# Swapping side chains on an antibody to a glycine cleavage regulator

The target is a gammaproteobacterial regulatory protein for the glycine cleavage pathway, or possibly one domain of it: MLTMSMSRFFYGRGNWPGLRVEKLYAEYLLPVCSPLLLTGEKPLKTPEDLAKHTLLHDASRRDWQAYTRQLGLNHINVQQGPIFSHSAMVLQAAIHGQGIALANNVMAQSEIEAGRLVCPFNDVLVSKNAFYLVCP

The starting binder is an antibody Fv: VH: QVQLKESGPGLVAPSQSLSITCTVSGFSLTKDNIHWVRQPPGKGLEWLGVILPLGVPVYNSALMSRVSISKDNSKSQVFLKMKSLQTDDTAMYYCARQPPGSLFSPDPGLYWGQGTSVTVSS VL: QAVVTQESALTTSPGETVTLTCRSSTGAVTEYSRLNWVQEKPDHLFTGLIGGMSNRNPGVPARFSGSLIGDKAALTITGAQTEDEAIYFCALERTHRLVFGGGTKLTVL

Predicted structure:
């Protein structure tokens, strides 16, 4: 109980009854890829072009399944493409042109600012999860 | 046709909070981004943040502890709130519409409101 | 954090062609950059001119054009007019965030 009197950073939906909760970061996922995928024989220009590229999965196939469903692109095969155990590996694979990823906006920001990644589509996947400061 | 109008308090005392409402017409908040930007007297533009169509705000990292952006799609209104104002928060405050688009199907540029003046003074 | 740099001031004459530039301190401005141009006139009247590097807003005169020159975004005014005297800002968008340049004061004499 004494450890519960200290503020903690939590990742979740923000529903901790009886605790003071302050949201620190909004979280959404955005599609990112190497600029190299925007040109060539199979340029990545619209969400329909996802069918022509490798989808890179962070931990599970759930995010790409939700993203394609949100856009009405249910014909895109989200059961293909590698699944990475760590988000940093997903970003490195995307930077090296291995495919397109859905990346957390906070984690991808520096790579996009540096020009190593681009965001080809404006559509995002909104997460009900965020980072919170939780205090008793 | 596209119109944005900011409405704010005009004068605010130091350490108090600011609320500005952007009322829009001619487009839907469910598809467009709305940015908040300010211009201190005699200075350039400072981006405060944006609210995305699905209600996710993104903030200027230097101001994120003090700024909150929200909206009410049914009222066609976007809200800017700032806390702990100081005299250097004196500025013209604008909302600006960014239509939907993508890297290869770019929208036209921004559509700006007229701005509302906010003075922070004792 | 990116810094967006513009000329502080430029002078031209009616009928001349003038080019304003915009560059970023992080990552080159490329054909894939989301770049906007905005005009400020007295009294704090802001008008969006260009979005997506080169897409003119409705009602913006055809003498305004946006392009990429090397690693810089450019706003070209072909046949400048006296009413084009204004401050011009570029805004670079990355991850839904806008970074404004310091603005270029254009004088038309």

All structures and binding outcomes here are computed predictions, and none has been measured. HC and LC mark the antibody's heavy and light chains, each numbered sequentially.

The site spans helices, strands and loops. HC L52, V56 and V58 gather around target Y28, as does LC H96. The third heavy-chain binding loop reaches target L38, K45, P120 and N122, while its light-chain counterpart lies along a target helix bearing Q109, I112 and E113.

## Step 1: HC L103A/F104Y and LC R94G/R97F

According to the prediction, HC L103A/F104Y with LC R94G/R97F makes the binder worse at holding the target. Originally, HC L103 meets target P120, HC F104 meets L38 and K45, and the LC arginines hydrogen-bond to target E113 and Q109. The variant cannot be placed reliably, and no single swap can be blamed. The starting design stays.

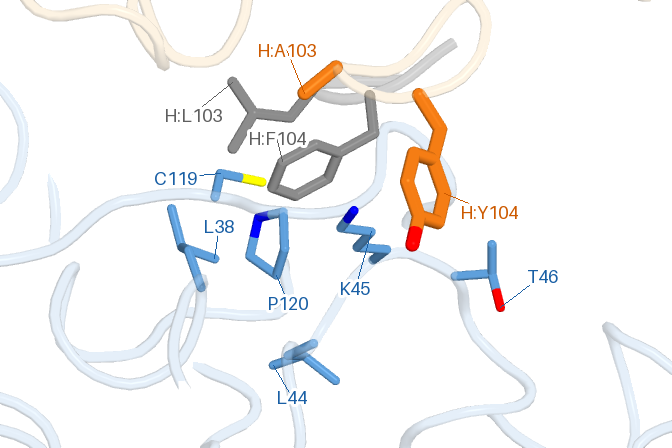
HC L103A/F104Y is overlaid on the earlier pose near target L38, K45 and P120, with old side chains gray, new ones orange and target residues blue. Each close-up shows one of several predicted models, with close polar atoms joined by dashes; the description keeps to bonds found in a majority of the models.

## Step 2: LC R94T

With LC R94T, this binder is predicted to grip the target better. Threonine gives up arginine's hydrogen bond to the target E113 backbone but still rests against I112 and E113. Elsewhere, HC K83 gains a salt bridge to target E22. That may help, and a short side chain may also cost less to immobilize than a long, flexible one. The swap is kept.

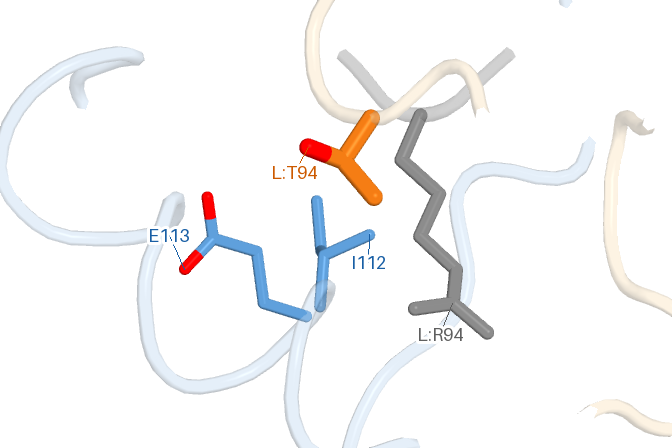
LC R94T sits beside target I112 and E113.

## Step 3: HC F104Q

Predicted binding with HC F104Q holds. Glutamine keeps phenylalanine's contacts with target L38 and K45 and adds hydrogen bonds to the L38 and L44 backbones. Other contacts come and go, with HC G101 and LC R97 losing their hydrogen bonds to the target, so gains and losses may cancel. Phenylalanine stays.

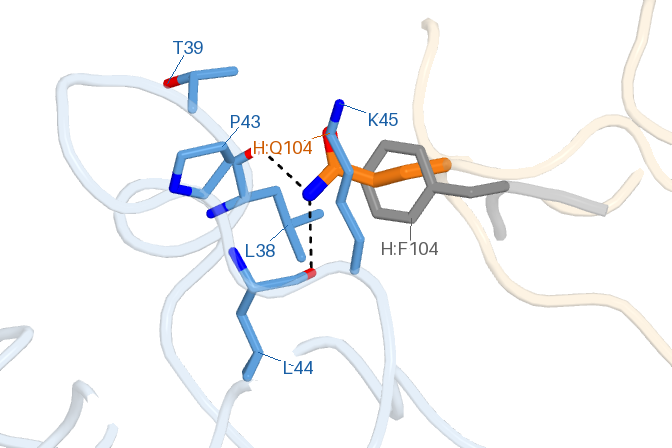
HC F104Q is shown with target L38, L44 and K45.

## Step 4: LC Y32M

LC Y32M is predicted to strongly disfavor complex formation. The tyrosine lies against target L38, while the methionine variant has no dependable placement. Methionine is hydrophobic too, which suggests that the ring's flat shape or its hydroxyl matters here. The swap is dropped.

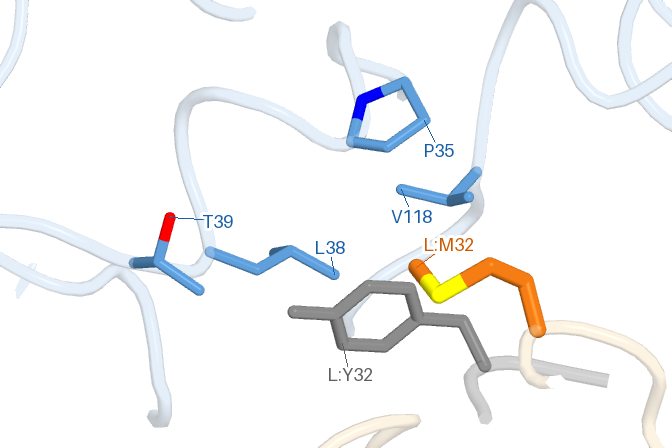
LC Y32M appears with target P35, L38, T39 and V118.

## Step 5: LC T95V

LC T95V, compared with the best design so far, is predicted to enhance affinity for the target. Threonine contacts target Q109 and makes a backbone hydrogen bond to Y28. Valine keeps both and also nestles against target Y28, L30, N105 and I112. It has nearly the same shape, with a methyl replacing the hydroxyl, which probably suits this partly nonpolar patch. The swap is kept, although the HC K83 salt bridge disappears.

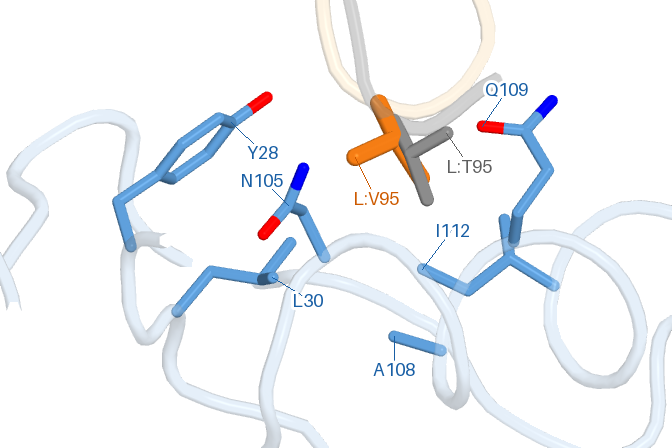
LC T95V lies among target Y28, L30, N105, Q109 and I112.

## Step 6: HC L54E

According to the prediction, HC L54E makes the binder no better or worse at holding the target. Glutamate retains leucine's contact with target V126 and adds V124, but brings its negative charge near target D123. Repulsion may offset the extra contact. The best design so far is unchanged.

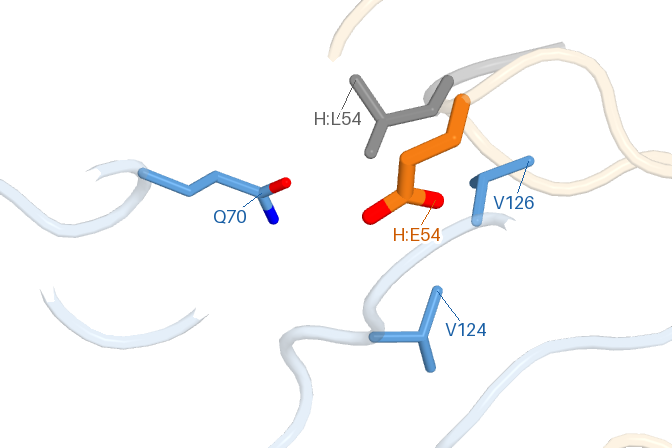
HC L54E is drawn with target Q70, V124 and V126.

## Step 7: HC P100G

With HC P100G, the modelled grip is about the same. Proline and glycine alike only graze target N122. Nearby, HC S102 gains a hydrogen bond to the target K45 backbone as HC L103 loses touch with target V118, perhaps an even trade within a more flexible loop. Proline stays.

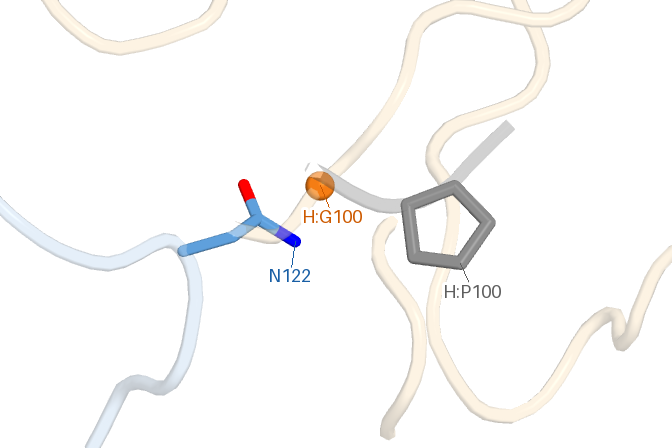
HC P100G sits near target N122.

## Step 8: LC T26K

Computed binding with LC T26K holds steady. In the best design so far, this threonine merely brushes target E113 and A114, and lysine does likewise. No salt bridge forms with E113, which may be why the positive charge earns nothing. The swap is set aside.

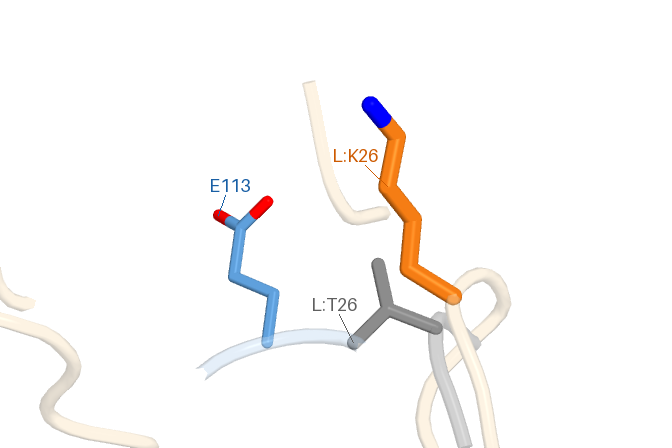
LC T26K is shown with target E113.

## Step 9: HC F104E and LC T26D/R34A/R97Y

HC F104E with LC T26D/R34A/R97Y is expected to heavily disfavor complex formation. Beforehand, HC F104 leans on target L38 and K45, while the LC residues only skim the surface. The variant has no trustworthy bound structure. Every swap makes the binder more negative, which could be unwelcome near target E113 and D123, but the cause is unresolved. None is kept.

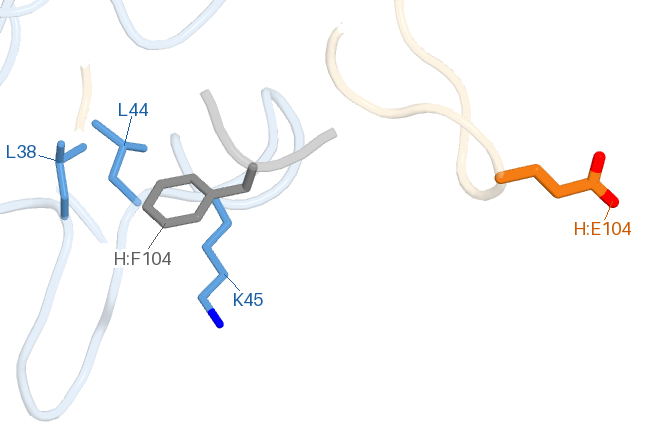
HC F104E is overlaid on the earlier pose beside target L38, L44 and K45.

## Step 10: HC L103V and LC T94H/H96V/R97N

HC L103V with LC T94H/H96V/R97N is predicted to sharply reduce affinity relative to the best design so far. HC L103 spans target L38, V118, C119 and P120, whereas the shorter valine reaches only L38. LC V96 still touches target Y28 but cannot make histidine's hydrogen bond. LC H94 meets target Q109 instead of I112 and E113, and LC N97 loses an already faint contact with Q109.

HC L52 and V56 also leave target Y28. Despite some new contacts elsewhere, the damage seems spread across the interface, and the set is discarded.

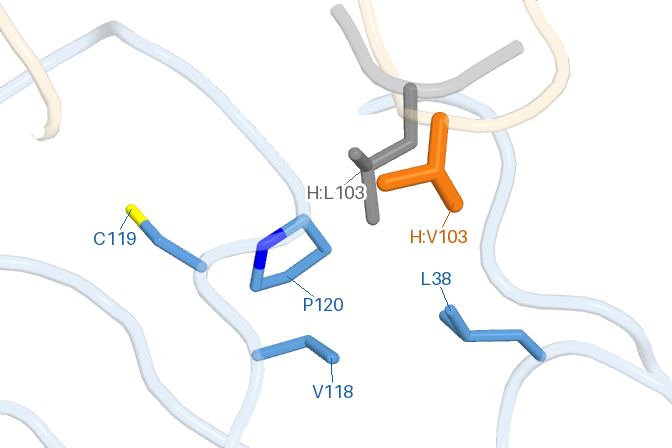
HC L103V appears with target L38, V118, C119 and P120.

## Step 11: LC T94I

According to the prediction, LC T94I leaves the binder's hold on the target much as it was. Isoleucine keeps the contact with target E113 but loses I112, while LC A2 picks up a backbone hydrogen bond to E113. Either branched side chain seems acceptable, polar or not. Threonine stays.

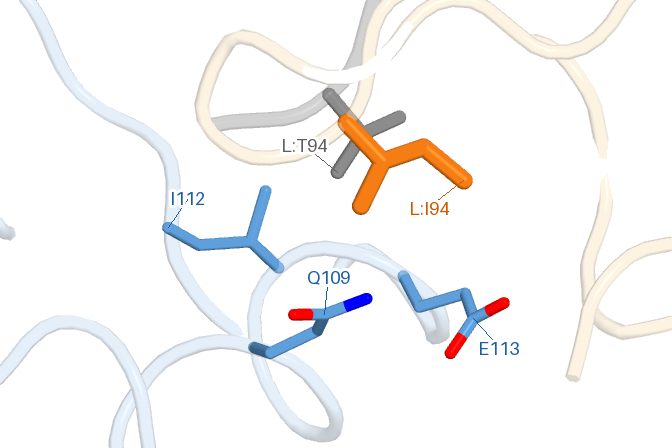
LC T94I lies alongside target Q109, I112 and E113.

## Step 12: HC P99R and LC M53A/T94R/H96N

With HC P99R and LC M53A/T94R/H96N, this binder is predicted to grip the target far worse. The set undoes step 2 and replaces the histidine that hydrogen-bonds to target Y28. HC P99 and LC M53 have no lasting target contact, though they could support loop shape. The new arrangement is too uncertain to interpret, and all four swaps are dropped.

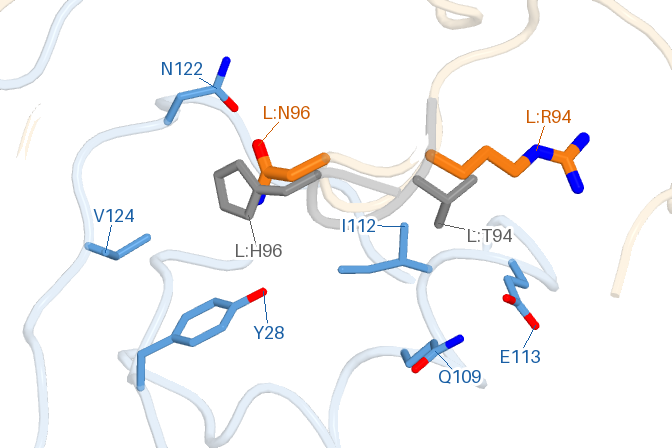
LC T94R/H96N is drawn with target Y28, I112, E113 and N122.

## Step 13: HC P53A/L54E/F104L and LC T26K

Predicted binding with HC P53A/L54E/F104L and LC T26K improves. HC L104 keeps phenylalanine's contacts with target L38 and K45 and adds P43 and L44. HC E54 touches target V124 and V126 and hydrogen-bonds to the V124 backbone, though it again sits near D123. HC A53, like the proline, makes no stable contact, and LC K26 only grazes target E113.

Neighbors gain too. HC S102 meets target F121 and hydrogen-bonds to the K45 backbone, while HC L103 forms a backbone-to-backbone hydrogen bond with target P120.

HC L54E and LC T26K are each neutral alone, so the benefit may come from HC F104L, HC P53A or the combination. All four are carried forward.

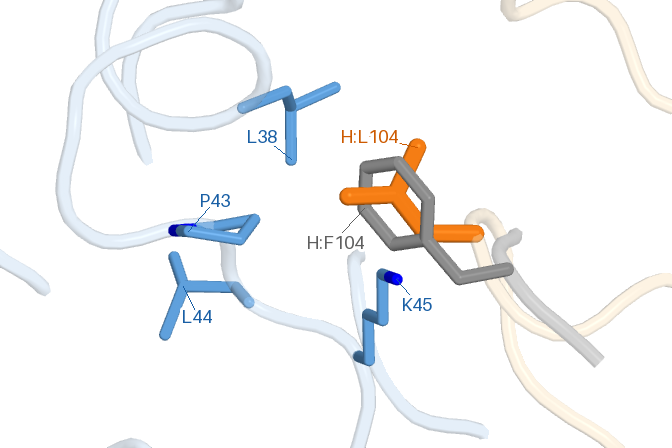
HC F104L sits among target L38, P43, L44 and K45.

## Step 14: HC L104F and LC R34Y/T94R/V95T

HC L104F with LC R34Y/T94R/V95T is computed to make complex formation much less favorable. Three swaps restore starting residues, and the fourth removes an arginine that now hydrogen-bonds to target N122. The binder shifts position: HC F104 and LC R94 lose steady contact, LC T95 leaves the target Y28 patch to brush N122 and D123, and LC Y34 lands on target R13. No swap is isolated as the cause, and none is kept.

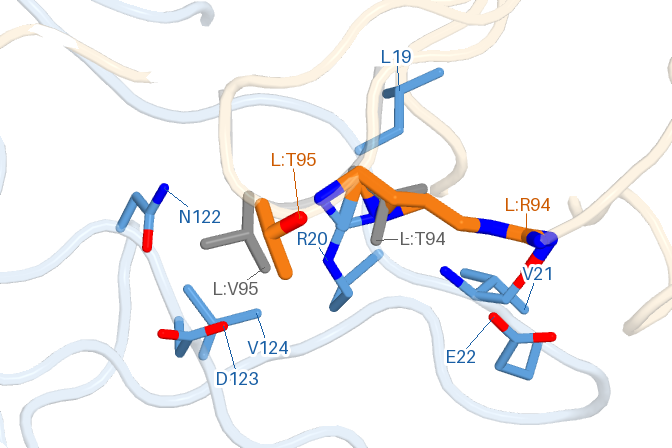
LC T94R/V95T is shown with the old binder overlaid on the new pose, near target R20, E22, N122 and D123.

## Step 15: HC G101A/L103M and LC Y32Q/H96F

Compared with the best design so far, HC G101A/L103M with LC Y32Q/H96F is predicted to greatly reduce affinity. Each replaced residue engages the target. HC G101 and LC H96 hydrogen-bond to target N122 and Y28 respectively, HC L103 covers L38, V118 and P120, and LC Y32 rests on P35 and L38. The variant cannot be positioned with confidence. Losing the tyrosine may contribute, given step 4, but so may the other swaps. The set is dropped.

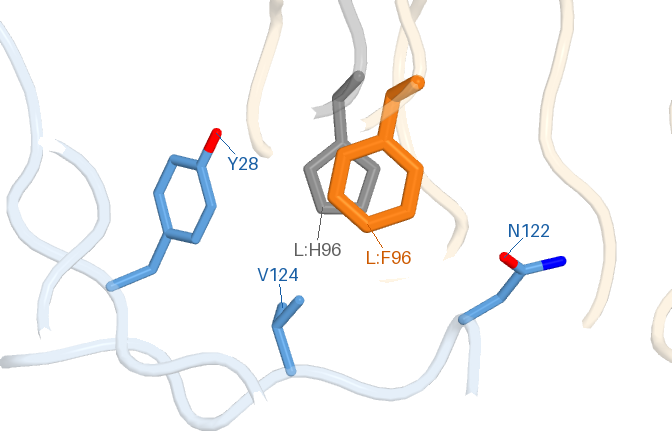
LC H96F appears with target Y28, N122 and V124.

## The final design

The best design overall comes from step 13 and carries HC P53A/L54E/F104L and LC T26K/R94T/T95V. It is predicted to bind far better than the start, with a confidently modelled interface.

Its sequence is: VH: QVQLKESGPGLVAPSQSLSITCTVSGFSLTKDNIHWVRQPPGKGLEWLGVILAEGVPVYNSALMSRVSISKDNSKSQVFLKMKSLQTDDTAMYYCARQPPGSLLSPDPGLYWGQGTSVTVSS VL: QAVVTQESALTTSPGETVTLTCRSSKGAVTEYSRLNWVQEKPDHLFTGLIGGMSNRNPGVPARFSGSLIGDKAALTITGAQTEDEAIYFCALETVHRLVFGGGTKLTVL

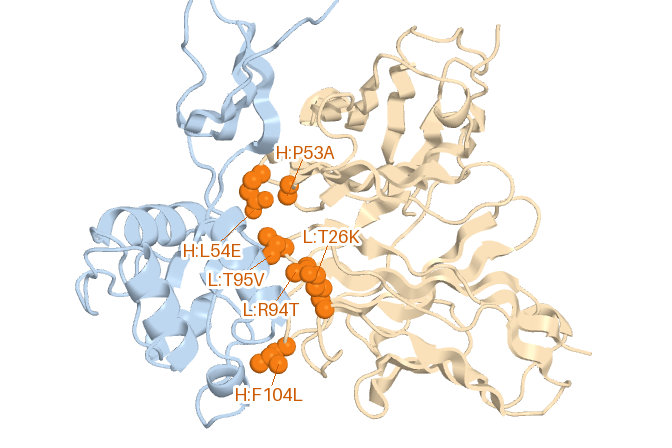
The final complex has the target in pale blue and the binder in pale orange, with side chains that differ from the start as orange spheres.

## What this target wants

The predictions favor close packing on two patches. Around target Y28, that means aliphatic side chains at HC 52, 56 and 58, valine over threonine at LC 95, and a hydrogen-bonding histidine at LC 96. Around target L38 and P120, it means tyrosine at LC 32 and leucines at HC 103 and 104, in a loop secured by hydrogen bonds to target K45, P120 and N122. Support for the histidine and these leucines comes only from combined swaps, and glutamine does as well as phenylalanine at HC 104.

Beside target I112 and E113, the predictions favor a branched residue at LC 94, either threonine or isoleucine. HC 54, HC 100 and LC 26 tolerate the single swaps tried. The changes to avoid are returning arginine to LC 94, trading the LC Y32 ring for a flexible chain, and remodelling both patches at once.